Researcher: The nanobody covers a mostly loop-built surface of a pentapeptide repeat-containing protein from Gammaproteobacteria.

The target is: MKNTTAKWRNHDYLASIIDSIDSIVAGRPIIRDADLSGITIGPFAILEQLKTANLFESRISNTDLSYSKISGSANDSSFMNVSFESASLNGALLCRSEIKNCNFSKSKLAINMDDAICEKTDFVKARFAGGSCGVEYGGRRVKFMDCDFTGAVFERVEFRASTFINCIFADAKFKKCDLRGARFEAGVLPLAAQFEDMDIPSQCR

The starting binder is: QVQLVESGGGLVQAGGSLRLSCAASGFTVSSAIMYWYRQAPGKEREWVAAISPDGDETEYADSVKGRFTISRDNAKNTVYLQMNSLKPEDTAVYYCYVIARREYWGQGTQVTVSA

Backbone model:
């Protein structure tokens, strides 16, 4: 497990990323080529100025956000070649955001991503898990293209009217999900056995 | 339909205490970060407190640290704000807030602290 806590108290490291921090605090951040691994954005942030910040309308590329904890709105954002490996985005909004060439492996994604577009993105062992109600997380009308969901867990989430084009679902699990209107095109379709306590999409029977 | 309903506001003398409640429906309070905000007359809405989804982390604005405590009761799907050592400066409408499908605000509850 990567330990990023100590670096977020290190003066030399913090100085090296000050422009990125300033951009986040100013809102609508534009960030390129940064190591922000382990950053917390939201009320539990180590840095006081980040406690009320979020990633709304951000443009982030070639950046390491692995092991981060990000809450609040990240709606209408663009992420290109960004690592969110082992990050927690629980409680975040990513509606209408564009996600390309990103890594969400092992991430916690209790999020809403209505109308998002995800392309060439790794979701290996990611967890799209909702609360006991289930219906407030997931995404409607999401387009996933060329994404890898190997070993991902979808529990108590919805992806109504969402499209999965050329995606991989090897060893993925769907439990108590709402996939009404979802379409699976090309790629490796989930097998019927991968669905539990829910209606199985007709394409997967 | 997410709904947040605050209660427990009222008039109290300086130095007194109040406990605010935020009853949630349409989502589970333990699945999201829950927030308290407040808005004094003529001022912008300001963050007061937050509690993490698993409840192991709480944070407070500097102006209320040591005096206010956020907590929740998962069985009642309710979040609380215990306010002690109240000052006239704490006079405001207090709002419960969550981000789930979108941002949701409660209707607010008035807290008035008299000198």
């Amino acid at each position: 497990m990567k330990n990023t806590t100590a670096k977020w108290r290190n003066h030399d490291y913090l100085a090296s990323i000050i422009d990125s921090i300033d951009s986040i605090v100013a809102g609508r951040p534009i960030i390129r080529d940064a190591d922000l691994s382990g950053i917390t954005i939201g009320p539990f942030a180590i840095l006081e100025q980040l406690k009320t910040a979020n990633l709304f309308e951000s443009r982030i590329s070639n950046t390491d956000l692995s092991y981060s904890k990000i809450s609040g709105s990240a709606n209408d954002s663009s992420f290109m070649n960004v690592s969110f490996e082992s990050a927690s985005l629980n409680g975040a909004l990513l509606c209408r955001s564009e996600i390309k060439n990103c890594n969400f492996s092992k991430s916690k994604l209790a999020i809403n991503m209505d109308d998002a577009i995800c392309e060439k993105t790794d979701f290996v062992k990611a967890r799209f898990a909702g609360g006991s109600c289930g219906v407030e997380y997931g995404g409607r009308r999401v387009k996933f293209m060329d994404c890898d969901f190997t070993g991902a867990v979808f529990e108590r989430v919805e992806f109504r009217a969402s499209t999965f084009i050329n995606c991989i679902f090897a060893d993925a699990k769907f439990k108590k999900c709402d996939l009404r209107g979802a379409r699976f095109e090309a790629g490796v379709l989930p097998l019927a056995a991968q669905f539990e306590d829910m209606d199985i999409p007709s394409q997967c029977r | 339909q997410v709904q947040l309903v605050e209660s427990g506001g009222g008039l109290v003398q300086a130095g007194g205490s109040l406990r605010l409640s935020c009853a949630a429906s349409g989502f589970t309070v333990s699945s999201a970060i829950m927030y308290w905000y407040r808005q004094a007359p003529g001022k912008e809405r300001e963050w007061v407190a937050a509690i993490s989804p698993d409840g192991d982390e709480t944070e407070y604005a500097d102006s209320v640290k040591g005096r206010f405590t956020i907590s929740r009761d998962n069985a009642k799907n309710t979040v609380y704000l215990q306010m002690n050592s109240l000052k006239p400066e704490d006079t405001a409408v207090y709002y419960c807030y969550v981000i789930a499908r979108r941002e949701y605000w409660g209707q607010g509850t008035q807290v008035t602290v008299s000198a």

What holds them together?

Modeller: Every structure and outcome here is computed, with nothing measured at the bench. Numbering runs sequentially along each chain, without an antibody scheme. The binder's CDR1, CDR2 and framework Trp47 surround target Pro43 and Phe44. Binder Thr28 hydrogen-bonds to target Ser132, and CDR3 reaches target Leu93 and Asn112. This design is our first baseline.

Researcher: Are Tyr35Met and Thr58Ile worth making in the binder?

Modeller: Probably not; binding is predicted to fall. Tyr35 in CDR1 rests against target Pro43, while Thr58 in CDR2 grazes target Phe44. The mutant has no reliable placement. Aromatic rings suit proline, so losing one may matter.

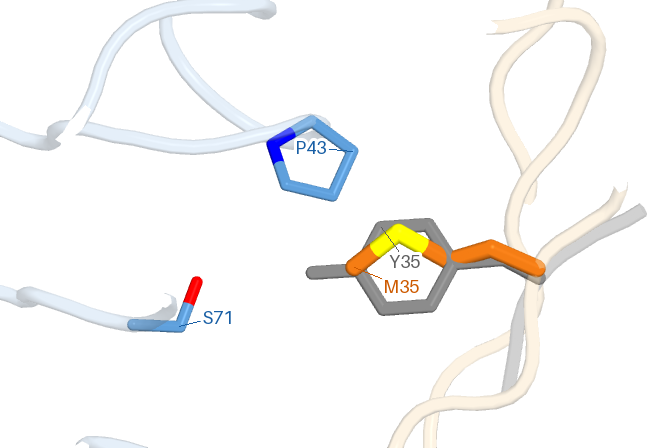
Tyr35Met near target Pro43 and Ser71, with the old side chain gray, the new one orange and target residues blue. Here and below, any dashes link polar atoms that lie close in one sampled model; only those that persist from model to model count as bonds in the text.

Researcher: Is Tyr35Trp with Glu103Asp harmful or helpful?

Modeller: Harmful, by prediction, and the binding mode becomes uncertain. Tryptophan keeps a ring for target Pro43 but may be too large. Shortening CDR3's Glu103, which brushes target Leu93, could also contribute.

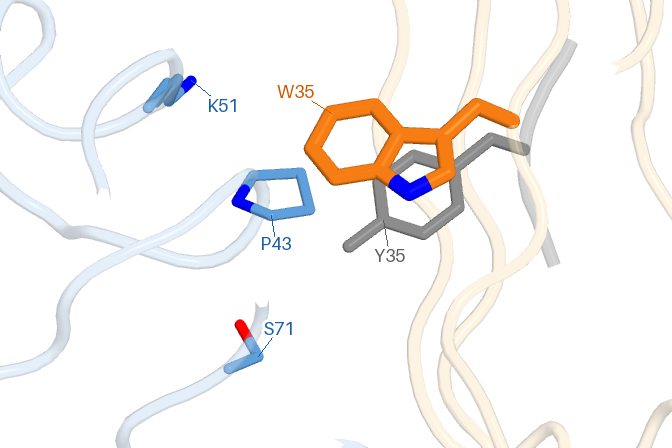
Tyr35Trp near target Pro43, Lys51 and Ser71.

Researcher: Does Glu57Ser with Ala100Tyr bind more tightly or more loosely than the baseline?

Modeller: More loosely, in the model. Glu57 in CDR2 lies against target Phe44, and serine offers less surface. Ala100 in CDR3 skims target Leu93, Asn112 and Glu136, where tyrosine needs more room. No dependable complex emerges to separate these effects.

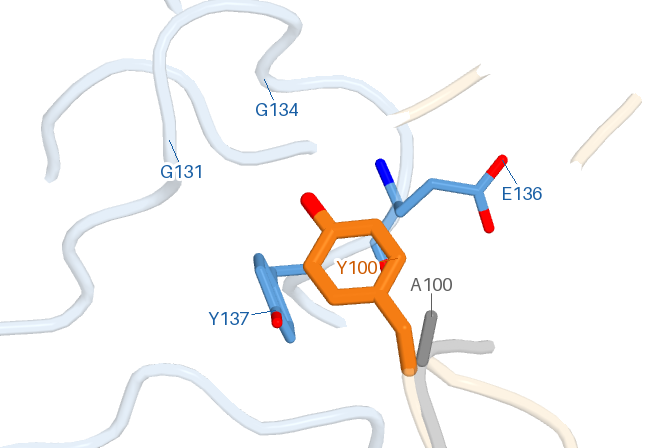
Ala100Tyr, overlaid on the baseline pose, near target Gly131, Glu136 and Tyr137.

Researcher: Can Ile51Val with Thr58Tyr be regarded as beneficial?

Modeller: No, it is predicted to be inconsequential, so the baseline stays. Both CDR2 positions only graze target Phe44, before and after, which may explain the tolerance. Binder Arg101 loses its packing against target Arg140 without evident cost.

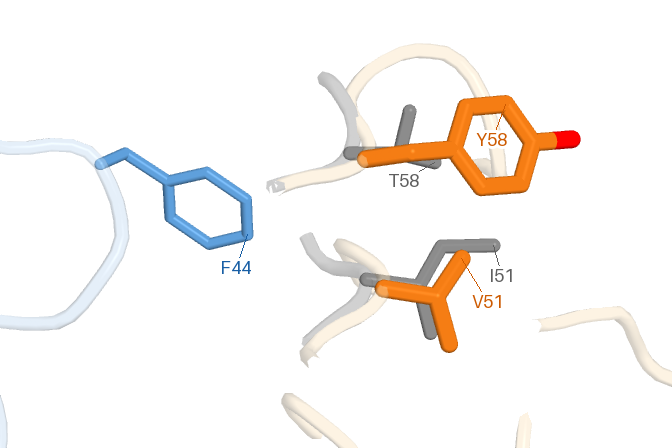
Ile51Val and Thr58Tyr beside target Phe44.

Researcher: Is Tyr35Gln with Ala50Ile favourable or unfavourable?

Modeller: Unfavourable, the model suggests, with no settled pose. Tyr35 and CDR2's Ala50 both sit against target Pro43. Swapping the ring for a polar amide while enlarging its neighbour may spoil that shared fit.

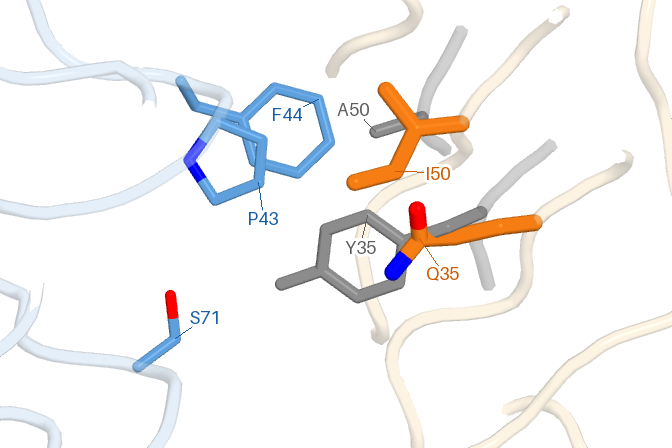
Ala50Ile and Tyr35Gln near target Pro43, Phe44 and Ser71.

Researcher: Do Ile99Met and Ala100Met undermine what the baseline does well?

Modeller: Yes, predicted binding drops. Ile99 in CDR3 nestles against target Gly72 and Leu93, beside the lightly engaged Ala100. The mutant cannot be placed confidently; two long, flexible methionines may fit less neatly.

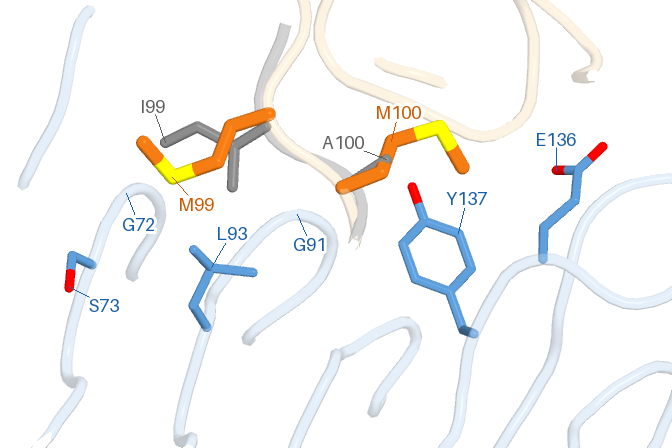
Ile99Met and Ala100Met near target Gly72, Leu93, Glu136 and Tyr137.

Researcher: Is Ala100Tyr worth making alone?

Modeller: Probably not; weaker binding is expected. Alanine's light contacts give way to an uncertain pose. In this baseline tyrosine is enough to cause the loss, perhaps by crowding CDR3 near target Asn112 and Glu136.

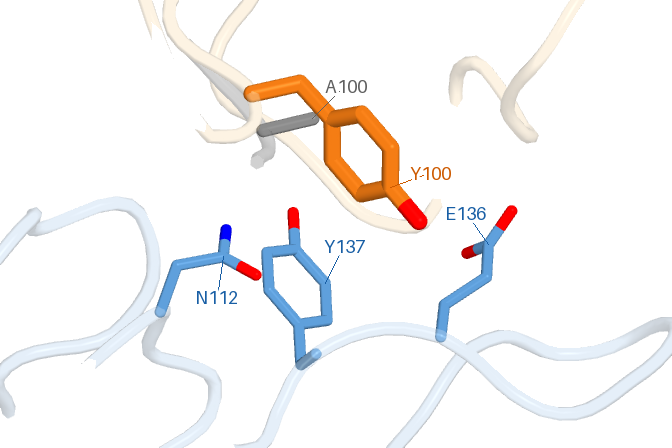
Ala100Tyr near target Asn112, Glu136 and Tyr137.

Researcher: Does Ser31Asn with Ala32Trp harm or help?

Modeller: It is predicted to harm. Both small CDR1 residues brush target Tyr137, and Ser31 also brushes target Gly131. The mutant finds no convincing position, possibly because tryptophan overfills the space.

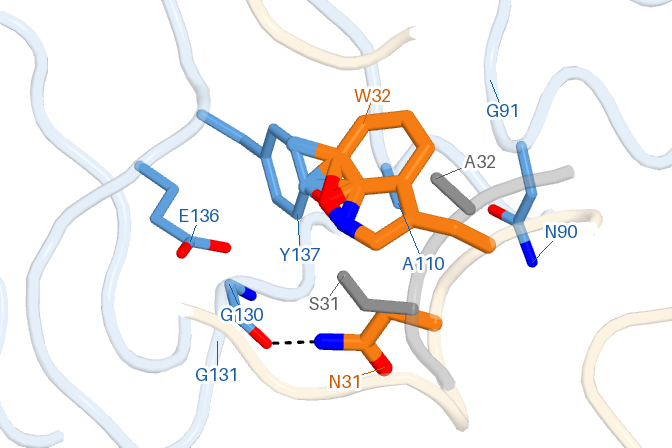
Ala32Trp and Ser31Asn near target Gly131, Glu136 and Tyr137.

Researcher: Is binding tighter or looser with Tyr35Met and Ser52Trp?

Modeller: Looser, as computed, with the placement in doubt. The ring against target Pro43 goes, and CDR2's Ser52, already touching target Phe44, becomes much bulkier. Either could disrupt this patch.

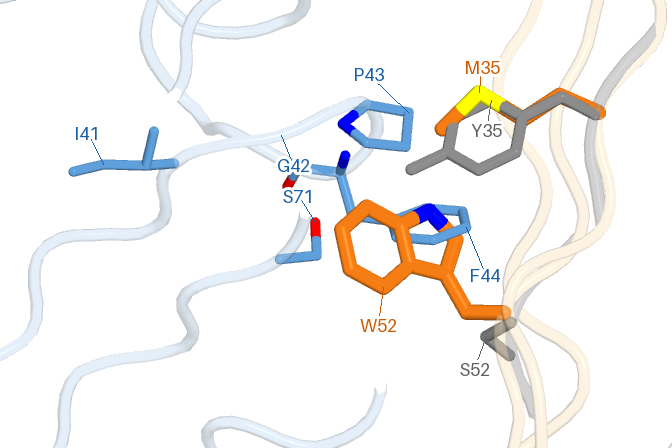
Tyr35Met and Ser52Trp, overlaid on the baseline pose, near target Pro43 and Phe44.

Researcher: Would you call Ala32Tyr with Glu57Leu beneficial?

Modeller: No, it is predicted to be detrimental. Leucine could in principle replace Glu57 against target Phe44, but tyrosine may crowd target Tyr137, which Ala32 just reaches. Without a trustworthy pose, the cause stays open.

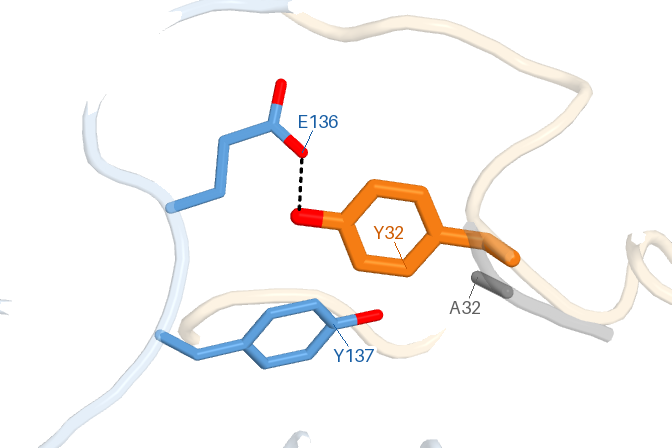
Ala32Tyr near target Glu136 and Tyr137.

Researcher: Is Ser31Glu favourable or unfavourable?

Modeller: Favourable in the prediction, and it becomes the baseline. Serine only skims target Gly131 and Tyr137, whereas glutamate lies along target Gly131 and Ser132 and hydrogen-bonds to the latter's backbone. Its reach and carboxylate plausibly suit this exposed loop. Elsewhere, binder Lys65 gains a salt bridge with target Glu48, and binder Val2 leaves target Glu136.

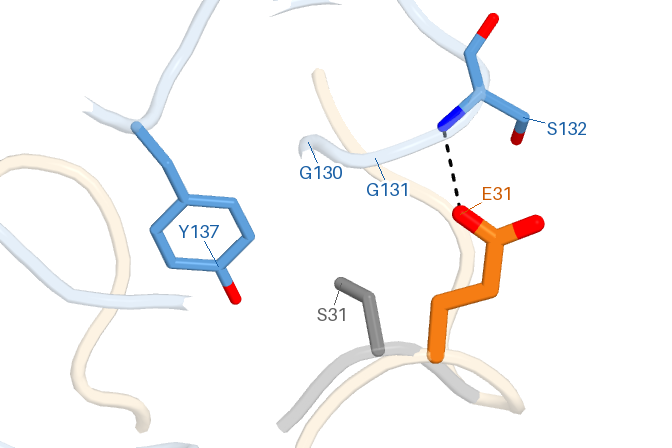
Ser31Glu near target Gly131, Ser132 and Tyr137.

Researcher: Does Ala100Tyr with Arg101Gly undermine that baseline?

Modeller: No, it builds on it with a large predicted gain, and both changes carry forward. Where alanine made glancing contacts, Tyr100 presses against target Gly131 and Tyr137 and hydrogen-bonds to the backbone of target Ser132. Binder Thr28 loses its own bond to that serine.

Gly101 keeps arginine's backbone hydrogen bond to target Asn112. It gives up salt bridges with target Asp114 and Glu158, but also escapes the like charge of target Arg140. Removing arginine may let CDR3 accommodate the tyrosine that hurt earlier. However, Glu31 is now present too, and glycine is never tried alone.

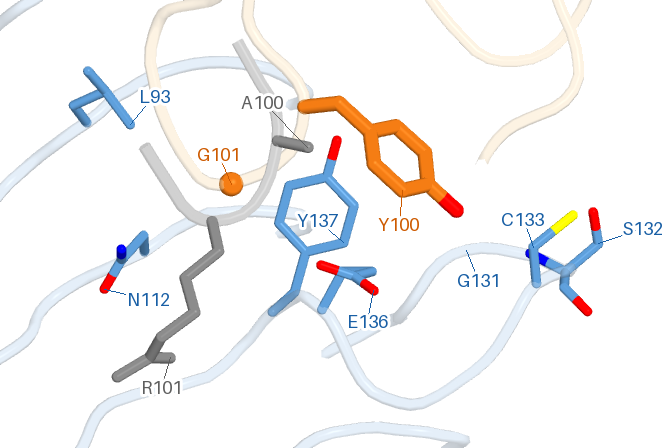
Arg101Gly and Ala100Tyr near target Asn112, Gly131, Ser132 and Tyr137.

Researcher: Are Ala32Val and Gly101Ala worth adding?

Modeller: Probably, yes. A gain is predicted, making this the baseline. Binder position 32, with no consistent contact by now, brushes target Tyr137 as valine. Ala101 retains the bond to target Asn112 and adds contact with target Glu136 and Tyr137, so modest nonpolar additions may fill spare room. Binder Tyr100 leaves target Gly131 and shifts its hydrogen bond to the backbone of target Cys133, while Thr28 regains target Ser132.

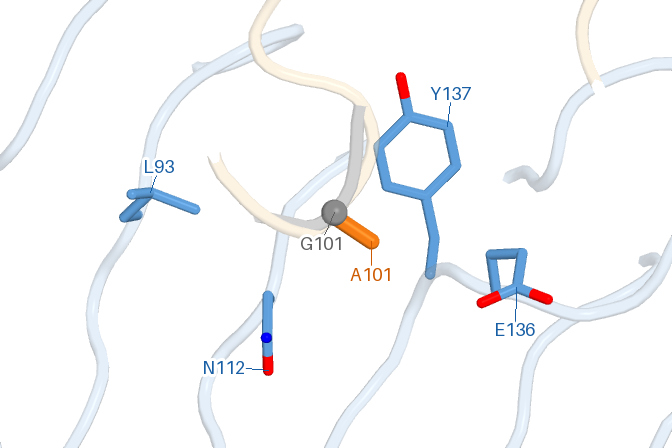
Gly101Ala near target Asn112, Glu136 and Tyr137.

Researcher: Is Glu31Asn with Arg102Glu harmful or helpful?

Modeller: Very harmful, by prediction, leaving no credible pose. Glu31 hydrogen-bonds to target Ser132 through both backbone and side chain, which the shorter, neutral asparagine may not manage. The charge reversal at CDR3's Arg102, lightly touching target Leu93 and Asn112, could share the blame.

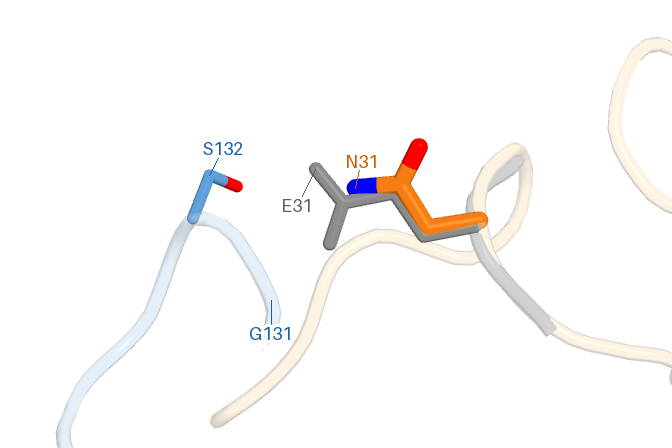
Glu31Asn, overlaid on the baseline pose, near target Gly131 and Ser132.

Researcher: Does Ala50Trp bind more tightly or more loosely?

Modeller: Far more loosely, the model says. Alanine's methyl sits against target Pro43, and with tryptophan no reliable complex forms. There is probably no room for the ring.

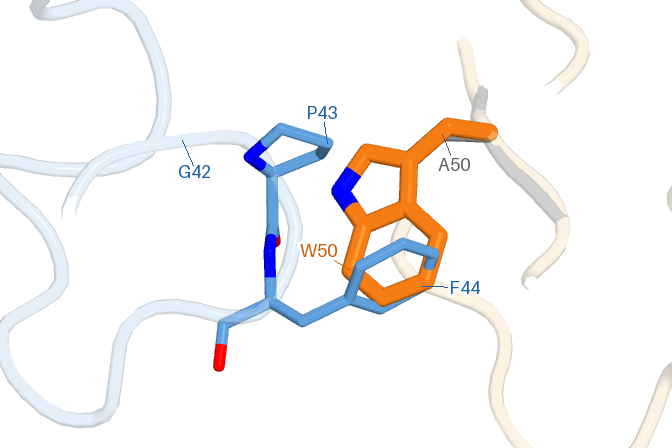
Ala50Trp, overlaid on the baseline pose, near target Pro43 and Phe44.

Researcher: Can Thr28Asp be considered beneficial?

Modeller: No, predicted binding is about the same, and the baseline stands. This CDR1 threonine hydrogen-bonds to target Ser132, while aspartate merely skirts target Ser132 and Cys133. Binder Tyr100 also loses its bond to Cys133. The contacts don't explain why these losses cost so little.

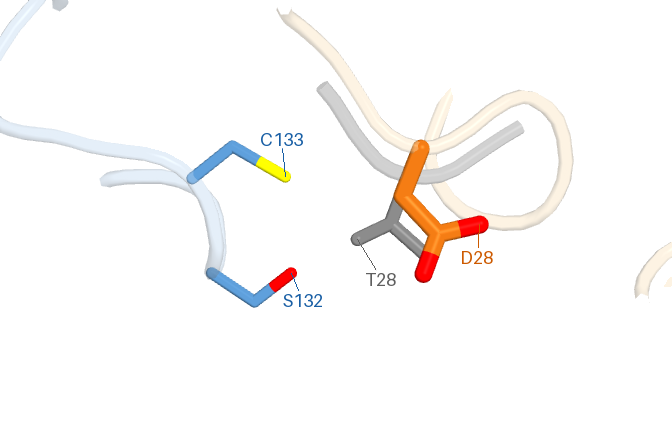
Thr28Asp near target Ser132 and Cys133.

Researcher: Is Phe27Tyr with Ala50Gly favourable or unfavourable?

Modeller: Strongly unfavourable, as modelled. CDR1 position 27 loses its faint contact with target Cys133. Gly50 leaves target Pro43 and only grazes Phe44, and binder Trp47 comes away from target Lys51. New contacts from binder Ile33 to target Pro43 and Tyr100 to target Gly131 do not compensate. The missing methyl may leave a gap, though neither change is isolated.

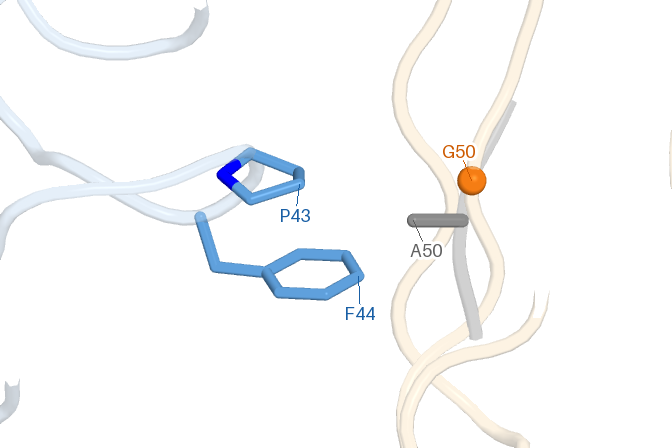
Ala50Gly near target Pro43 and Phe44.

Researcher: Which design is best overall?

Modeller: The one carrying Ser31Glu, Ala32Val, Ala100Tyr and Arg101Ala. It has a confidently modelled interface and is predicted to bind far better than the start.

Its sequence is: QVQLVESGGGLVQAGGSLRLSCAASGFTVSEVIMYWYRQAPGKEREWVAAISPDGDETEYADSVKGRFTISRDNAKNTVYLQMNSLKPEDTAVYYCYVIYAREYWGQGTQVTVSA

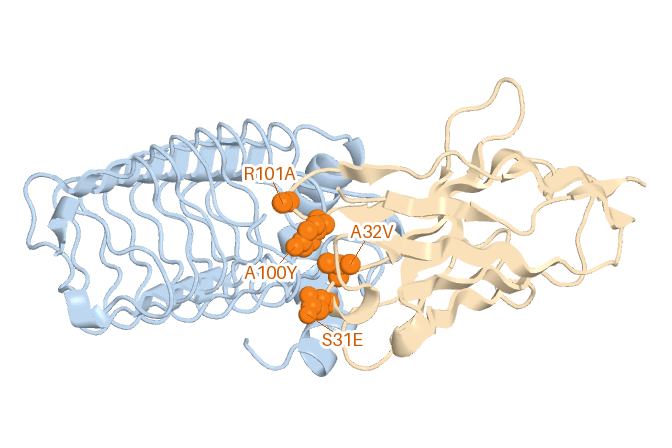
The final complex, with the target pale blue, the binder pale orange and side chains differing from the start as orange spheres.

Researcher: What does this target want from a binder?

Modeller: Around target Pro43 and Phe44, the predictions favour the original close fit of binder Ile33, Tyr35, Trp47, Ala50, Ser52, Glu57 and Glu59, the last also pairing with target Lys51. Binder Ile99 supplies branched, nonpolar contact with target Gly72 and Leu93.

Along the target loop from Gly131 to Tyr137, they favour a long hydrogen-bond acceptor at binder position 31, a modest side chain at 32, and tyrosine at 100 together with a small residue at 101, whose backbone bonds to target Asn112. Binder positions 28, 51 and 58 tolerate the changes tried.

They argue against bulk at binder position 50 and against adding Tyr100 alone to the starting design. Replacing Tyr35, putting an aromatic at 32 or shrinking Ala50 also looks risky, though that evidence comes only from paired changes.